# Side-chain swaps in a minibinder for an HxlR-type domain

The target was an HTH hxlR-type domain-containing protein from the Bacteroidota/Chlorobiota group.

Target sequence: MKMRSHCPVNYALEHFGDKWSLLIIRDLMFKNKRHYNEFFEAEEKVSTSVLGSRLRSLEEAGIISKGEDGVKKSRIRYSLTRKGINLLPLMTELILWSNDFDVETATDEGFIKNVQEGKADYLANLEKKLIQEHLKE

Starting binder: SELEVMLEQSELQVDGAEDLEEEIGIPPPAGSAPEARRQLEIARRMTSPAEKRAALASLGAALERLLRIRAEQKRRLEQ

The predicted pose of the binder on its target:
């Protein structure tokens, strides 16, 4: 991967600085979505060409991986990698920031309350769940 | 290569359409995942790069429409 610089902010931008990559990560991390059609169905209405391109780029970046779906034949099931799961603190801070400034936020009030009451413990439990669901398979 | 990427894209689209048709259980009013799968296999066997690109581009456009129709059908059934 050819990068504009190794500034750590630019590193992140090269991987998920578009409009779609973090939404795919959101769907894997928080919405239990694992398949192409489920990402396509998102309210933001990504095109098929953009979705395919972003899934490929996230896989090449080592943020997600492809596997076989043990339930439904050989269709592709997407998983977060350890690198992808390590984005959980970043995704949480993005949600908190957006919640503070968007008066029409769709943020889940239960998520916010749980984070405010005990961020470290809540995120540790979420991380454990993600490891079991995405890496143990 | 560009054609390998287009094939991968088309495979994902067909897989998505097959999944949606299985979930919904009602055939769409136009186009179908089995027909799209057949067209993908025809394109895969083409030896002319120009013909393969044209076939995959045409299939990609049709699949975008099919997937959008099926996603809307699913949304309405869930209401």
């Amino acid at each position: 991967m050819k990068m504009r610089s190794h500034c750590p902010v630019n590193y992140a931008l090269e991987h998920f600085g578009d409009k779609w990559s973090l939404l795919i990560i959101r769907d894997l991390m928080f919405k239990n979505k694992r398949h192409y059609n489920e990402f396509f169905e998102a309210e933001e209405k990504v095109s098929t060409s953009v979705l395919g391109s972003r899934l490929r780029s996230l896989e090449e970046a080592g943020i997600i991986s492809k596997g076989e779906d043990g339930v439904k034949k050989s269709r592709i099931r997407y998983s977060l990698t350890r690198k992808g799961i390590n984005l959980l603190p970043l995704m949480t801070e993005l949600i908190l920031w957006s919640n503070d400034f968007d008066v029409e936020t769709a943020t889940d009030e239960g998520f916010i309350k749980n984070v405010q009451e005990g961020k470290a413990d809540y995120l540790a439990n979420l991380e454990k769940k993600l490891i079991q669901e995405h890496l143990k398979e | 290569s560009e054609l390998e990427v287009m094939l991968e894209q088309s495979e994902l689209q067909v897989d998505g359409a097959e999944d949606l048709e299985e979930e919904i259980g009602i055939p769409p009013p136009a186009g179908s995942a089995p027909e799209a799968r057949r067209q993908l296999e025809i394109a895969r066997r083409m030896t002319s790069p120009a013909e393969k690109r044209a076939a995959l581009a045409s299939l990609g456009a049709a699949l975008e429409r099919l997937l959008r129709i099926r996603a809307e059908q699913k949304r309405r059934l869930e209401q």

Every structure and outcome described here was predicted by computation, and none was measured.

## Step 1: E8N and G16K

Both swaps fell in the binder's first helix, where E8 formed salt bridges with target R56 and K66, and G16 only grazed target Y36 and N37. The variant ranked far lower than the starting design, which remained the baseline. It could not be placed reliably on the target. Losing the acid or crowding a lysine into the space of a glycine could each have been responsible.

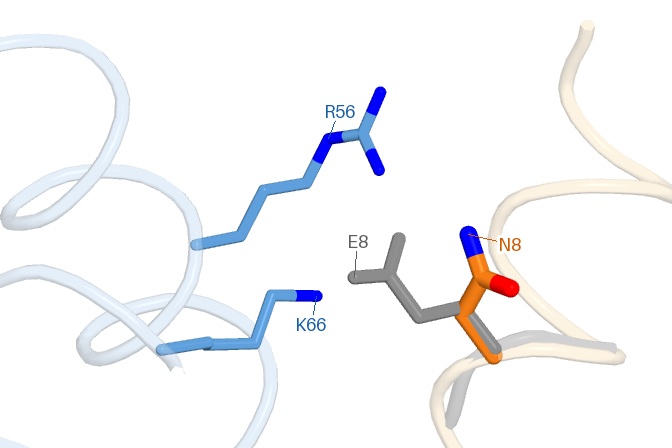
E8N laid onto the earlier pose near target R56 and K66, with the old side chain gray, the new one orange and target residues blue. Here and below, any dashes link polar atoms that lie close in one sampled model; the text follows the consensus of the predictions, so the two can differ.

## Step 2: Q13G

Q13, also in helix 1, lay against target T48 and hydrogen-bonded to it. With glycine there, the design was far inferior by the score, and the swap was dropped. No dependable binding pose emerged. Glycine removes the side chain and tends to loosen a helix, so the cost probably involved both packing and backbone stability.

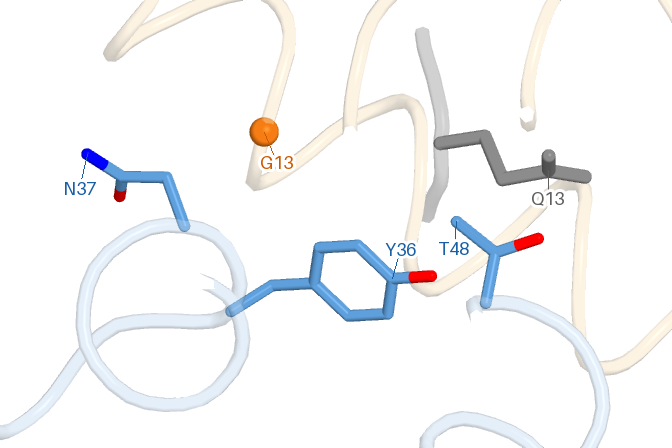
Q13G laid onto the earlier pose, with target Y36, N37 and T48.

## Step 3: L12E and Q13E

This step put glutamates at binder L12, which rested on target Y36, and Q13, the partner of target T48. The pair ranked about level with the baseline and was not kept.

The binder shifted its pose. E12 packed against target K66 and I76 and formed a salt bridge with the lysine, while E13 took over Y36. Binder M6 and Q9 reached target R56, and Q9 hydrogen-bonded to the backbone of target G52. In exchange, E8 lost its bridge to target K66, and binder D19 left target R75. The gains and losses apparently cancelled.

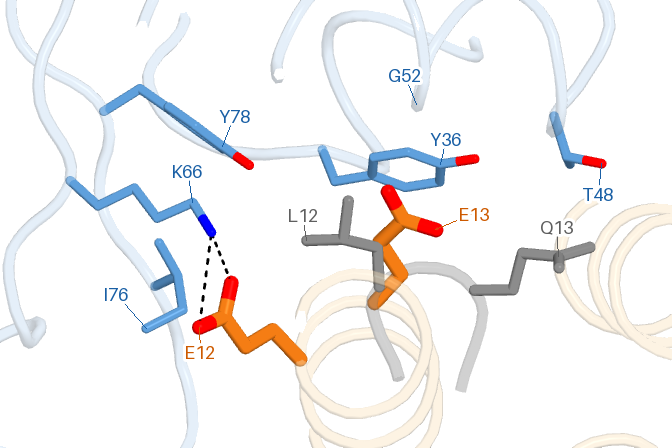
L12E and Q13E among target Y36, T48, G52, K66, I76 and Y78.

## Step 4: E8D

E8D shortened the binder's acid facing target R56 and K66 by one methylene. It ranked lower, leaving the baseline unchanged. The modelled complex was too uncertain to read contacts from, but since the charge was preserved, the reach of glutamate or its greater helix preference seems to have mattered.

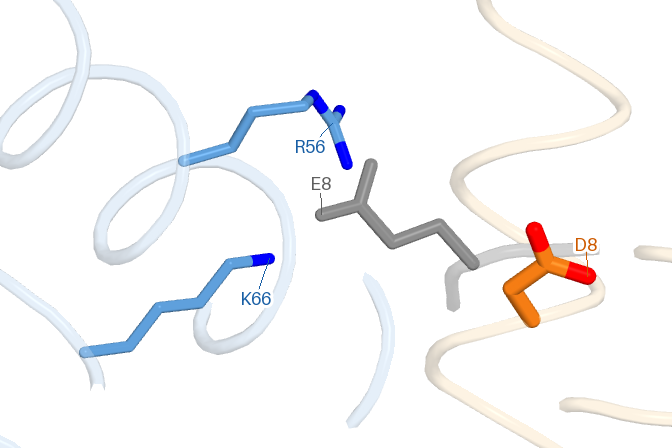
E8D beside target R56 and K66.

## Step 5: R68Y

On the binder's third helix, R68 lay across target F40 and K45 and hydrogen-bonded to the backbone of V46. Tyrosine in its place proved inferior by the score and was set aside. The prediction settled on no trustworthy pose. A rigid ring probably could not reproduce arginine's combination of a flexible stem for packing and a hydrogen-bonding tip.

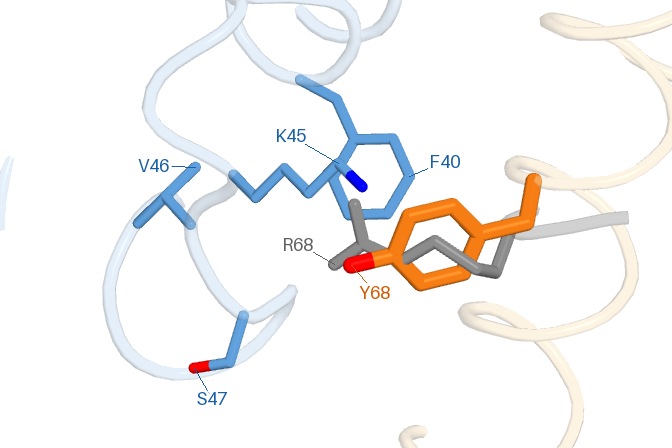
R68Y with target F40, K45, V46 and S47.

## Step 6: E64V and R68L

Here R68 became leucine, and E64, one turn earlier, became valine. E64 had nestled against target S47 and T48, hydrogen-bonding to both the side chain and backbone of T48. The double swap ranked far below the baseline and was discarded. It gave no reliable picture of the interface. Neither new side chain can form hydrogen bonds, a plausible cause, although the blame could not be divided between them.

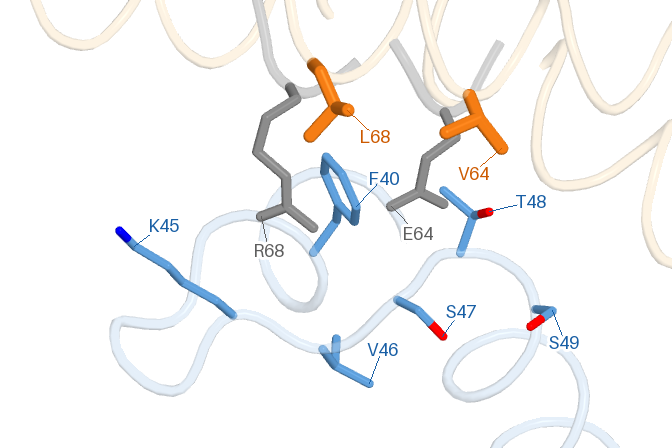
E64V and R68L with target F40 and the stretch from K45 to S49.

## Step 7: D19A

Back in helix 1, alanine replaced D19, which had leaned on target R75 and formed a salt bridge with it. This design ranked higher and became the baseline.

A19 only brushed target N37 and R75, while its neighbour L20 gained packing against target E41. An exposed salt bridge often contributes little once the cost of shedding water is paid. The small, helix-favoring alanine may have let this part of the binder sit more comfortably.

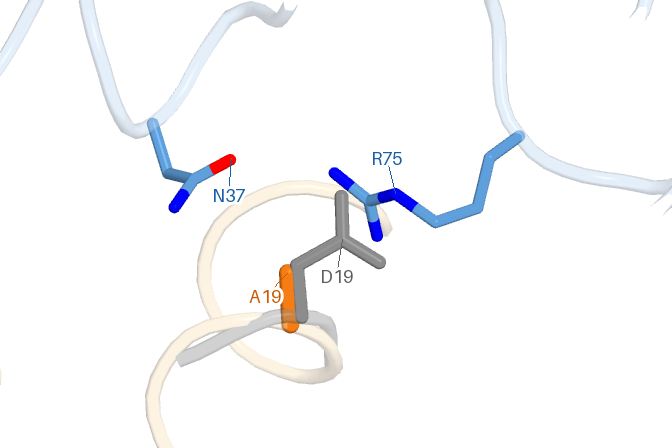
D19A near target N37 and R75.

## Step 8: A71V

A71 in helix 3 touched target F40, and valine added two methyl groups at that spot. The result was superior by the score, so V71 was carried forward alongside A19. Valine kept the contact with F40 and extended it to target E41, suggesting that it filled a little spare room against this target helix.

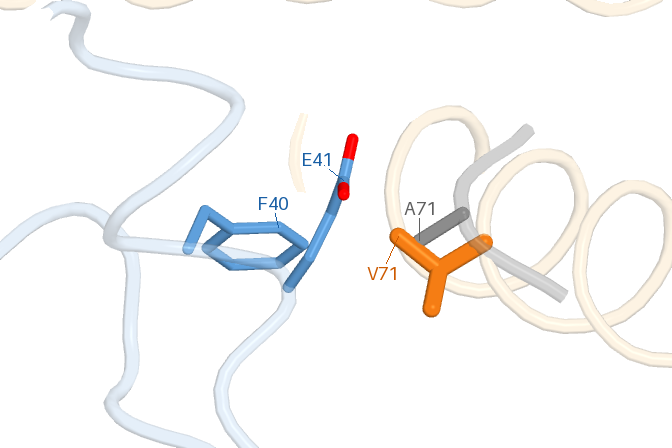
A71V facing target F40 and E41.

## Step 9: V71F

Binder V71, now against target F40 and E41, was enlarged to phenylalanine. The variant ranked lower, and valine stayed.

F71 touched E41 but no longer F40, and binder L20 lost its own contact with E41. Binder E22 gained a salt bridge to target K72, while E8 came near the like charge of target E59. The ring was probably too large for the site and disturbed the fit elsewhere.

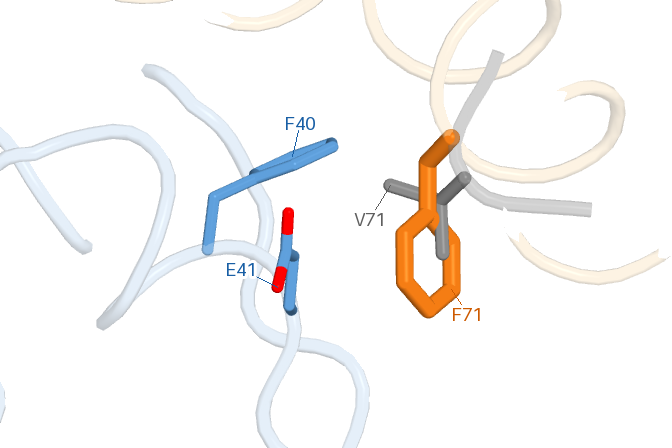
V71F facing target F40 and E41.

## Step 10: A19V

Valine was next tried at binder A19, which made only glancing contact with target N37 and R75. By the score it was inferior, and alanine was retained. V19 packed against R75, but binder L20 lost target E41, and binder E23 lost its hydrogen bond to N37. A branched side chain with a weaker helix preference may have unsettled these neighbours.

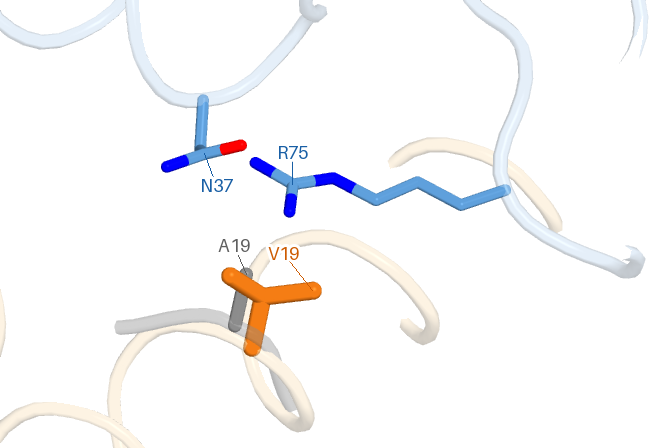
A19V near target N37 and R75.

## Step 11: E8F and E64L

Two binder glutamates became hydrophobic: E8, paired with target R56 and K66, and E64, which touched target S47 and hydrogen-bonded to T48. The design ranked far lower, and the baseline held.

F8 lay against R56, and L64 against target F40 and T48, but the salt bridges and hydrogen bonds at both positions were gone. Binder L20 also parted from target E41. Nonpolar packing seemed a poor substitute for polar pairing, though the share of each swap was unknown.

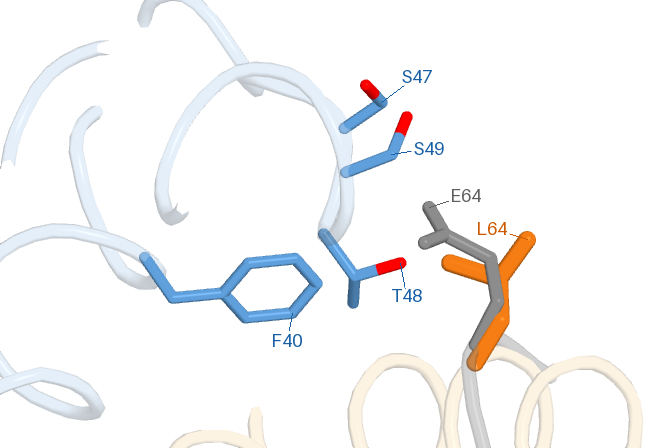
E64L with target F40, S47, T48 and S49.

## Step 12: A19M

Methionine put a long, unbranched side chain where binder A19 had scarcely reached target N37 and R75. It ranked below the baseline and was not adopted. M19 packed against target H35, N37 and R75, so the contacts alone did not explain the result. Ordering a flexible side chain may have cost more than this polar surface repaid.

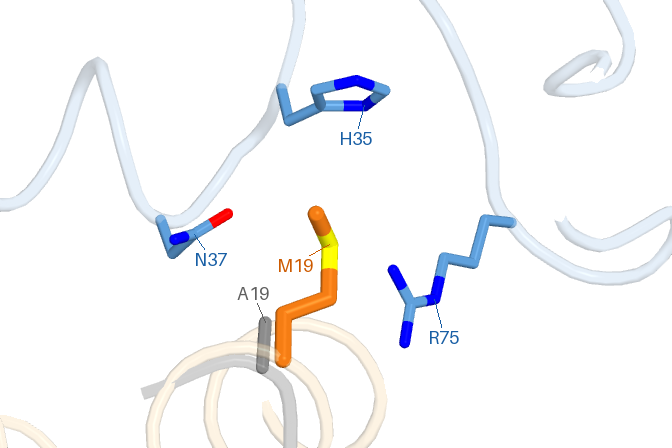
A19M with target H35, N37 and R75.

## Step 13: Q9D

Q9 in helix 1, which sat against target G52, was changed to aspartate. The swap was superior by the score and joined the baseline. D9 traded the G52 contact for a salt bridge with target R56. A second acid next to binder E8 probably complemented this basic part of the target better than a neutral amide had.

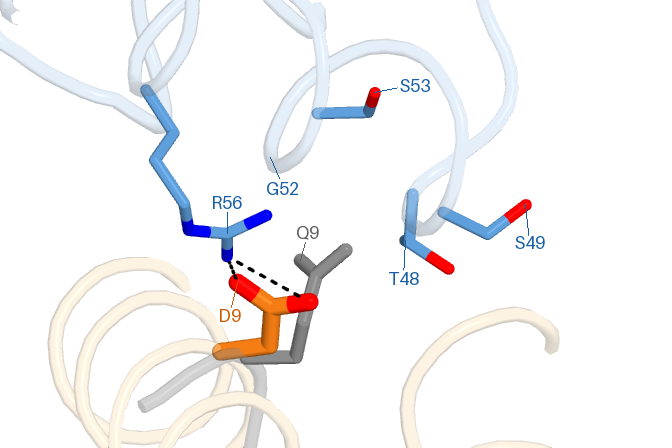
Q9D with target T48, S49, G52, S53 and R56.

## Step 14: A19W

Tryptophan replaced binder A19, at the fringe of target N37 and R75. The variant ranked lower, so alanine again remained.

W19 spread over target H35, N37, D69, K72 and R75, and the binder's own R75 came close to the like charge of target K45. That repulsion may have contributed. With aspartate, valine and methionine also ranking below alanine, however, the simplest inference was that this position preferred a small side chain to extra contact.

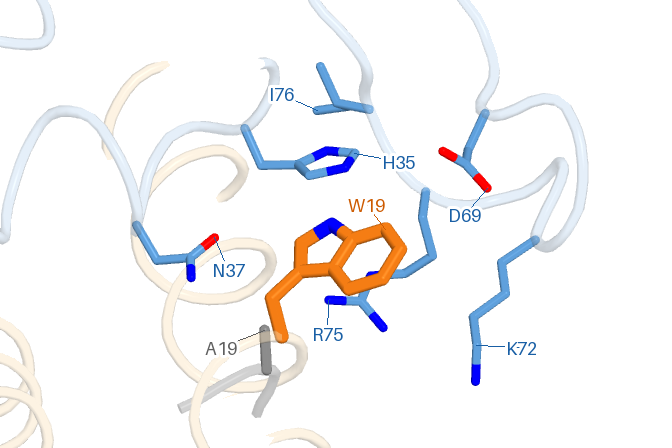
A19W among target H35, N37, D69, K72, R75 and I76.

## Step 15: L20T

The adjacent binder residue, L20, rested on target N37 and was swapped for threonine. This was far inferior by the score and went no further. No convincing pose was obtained. Threonine is shorter, more polar and less at home in a helix, any of which could have undermined the packing that leucine supplied.

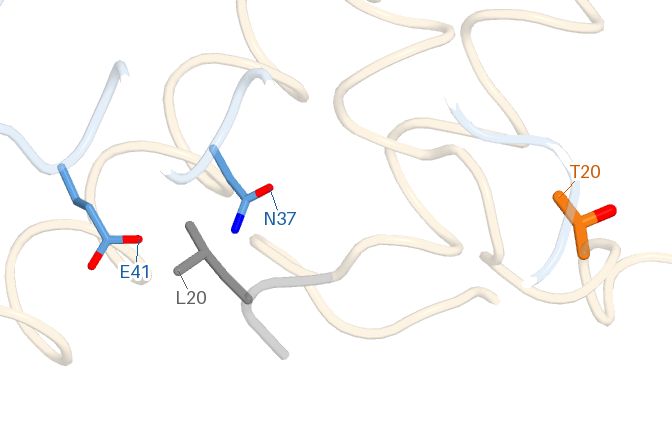
L20T laid onto the earlier pose, with target N37 and E41.

## Step 16: V71H

Histidine took the place of binder V71 against target F40 and E41. The design ranked far below the baseline, which kept its valine.

Like phenylalanine, H71 held E41 and lost F40. Along the same helix, binder R68 stopped packing against target K45, and binder K74 against target E41. Both rings tried here therefore seemed to fit badly, and histidine's polarity may have added to the penalty.

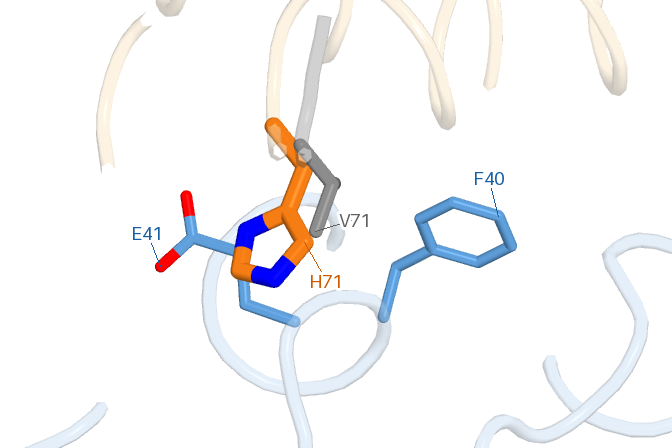
V71H facing target F40 and E41.

## Step 17: L3I and D15Q

These swaps were both in helix 1, where L3 had no persistent contact with the target and D15 lay against target R75. Together they ranked higher, and both entered the baseline.

I3 likewise found no lasting partner. Q15 kept the R75 contact and added hydrogen bonds to the backbone of target S74 and I76, while binder L12 gained target Y78. Glutamine is longer than aspartate and can donate as well as accept hydrogen bonds, which offers a plausible explanation, but neither swap was tested alone.

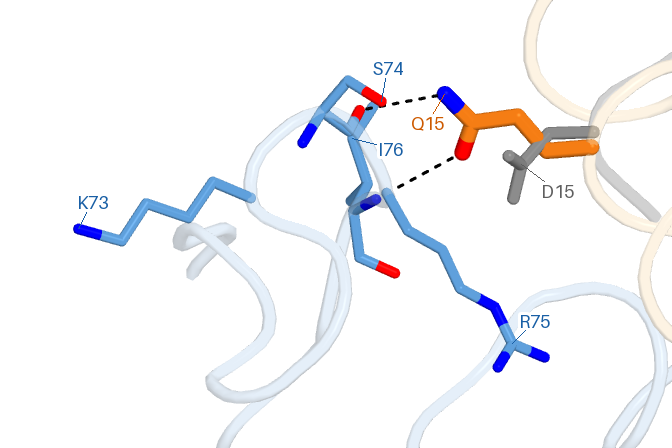
D15Q beside target K73, S74, R75 and I76.

## Step 18: L12W

Binder L12, by now seated among target Y36, I76 and Y78, was enlarged to tryptophan. The variant was inferior by the score, and leucine was kept. W12 retained Y36 and I76, lost Y78, and reached target G52, L55 and R56, while binder E8 gained a salt bridge to target K66. The wider contact did not account for the drop, though leucine may simply have matched the shape of the patch better.

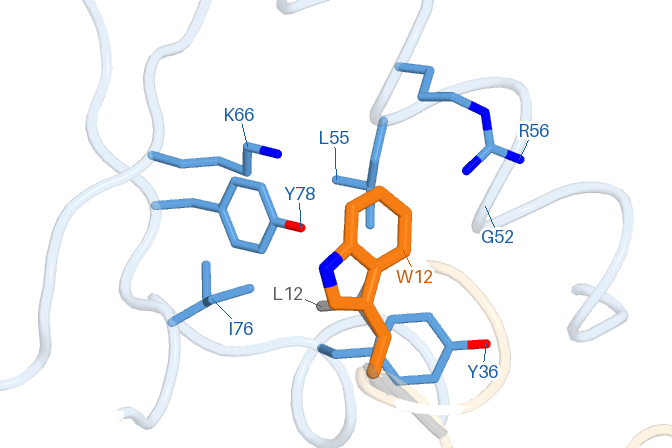
L12W among target Y36, G52, L55, R56, K66, I76 and Y78.

## Step 19: Q13H

Histidine was substituted for binder Q13, which in this baseline packed against target Y36 and T48. It ranked far lower and was not carried forward. H13 preserved both contacts and even added a hydrogen bond to Y36, leaving so large a fall unexplained by the contacts. Perhaps the ring adapted to the site less readily than a flexible chain.

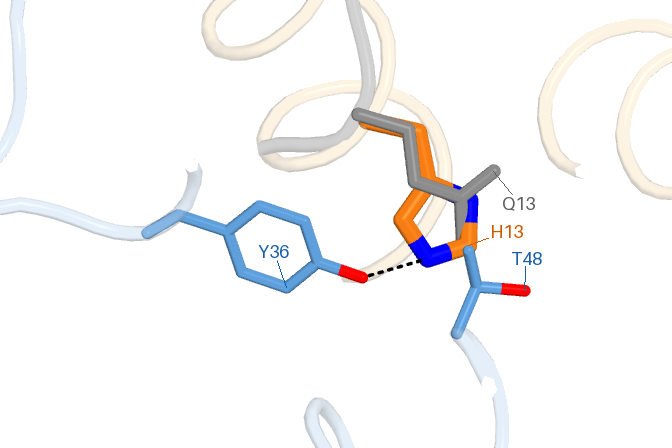
Q13H with target Y36 and T48.

## The resulting design

The best design overall was the baseline from step 17, carrying L3I, Q9D, D15Q, D19A and A71V. It ranked far higher than the start, and its interface was predicted with confidence.

Final binder: SEIEVMLEDSELQVQGAEALEEEIGIPPPAGSAPEARRQLEIARRMTSPAEKRAALASLGAALERLLRIRVEQKRRLEQ

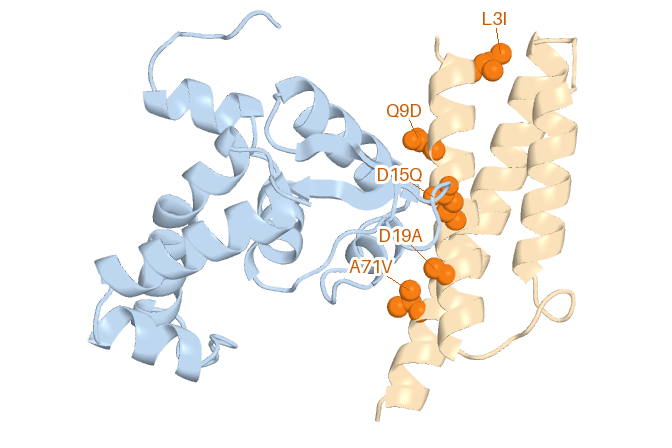
The whole final complex, with the target pale blue, the binder pale orange and side chains that differ from the start as orange spheres.

## What the predictions favor against this target

Along binder helix 1, the predictions favored acids near target R56: aspartate at position 9, and glutamate over aspartate at 8, although E8 was not among the final design's main contacts. They favored leucine at 12 against target Y36, I76 and Y78, glutamine at 13 against target Y36 and T48, and leucine at 20 against target N37 and E41. Position 19 did best as alanine. Glutamine at 15 reached the target backbone at S74 and I76, with the caveat that it arrived together with L3I.

Along helix 3, they favored long polar side chains that both pack and hydrogen-bond, with E64 at target T48 and R68 at the backbone of target V46. Target F40 was covered by binder L67, R68 and a compact valine at 71, while binder K74 paired with target E41.

The swaps to avoid, by these predictions, were glycine or histidine at binder position 13, threonine at 20, rings at 12, 68 or 71, larger residues at 19, and hydrophobic replacement of E64 together with E8 or R68. Touching more of the target was no guarantee of a higher rank, and the favored side chains were those whose size and polarity appeared to match their own patch of surface.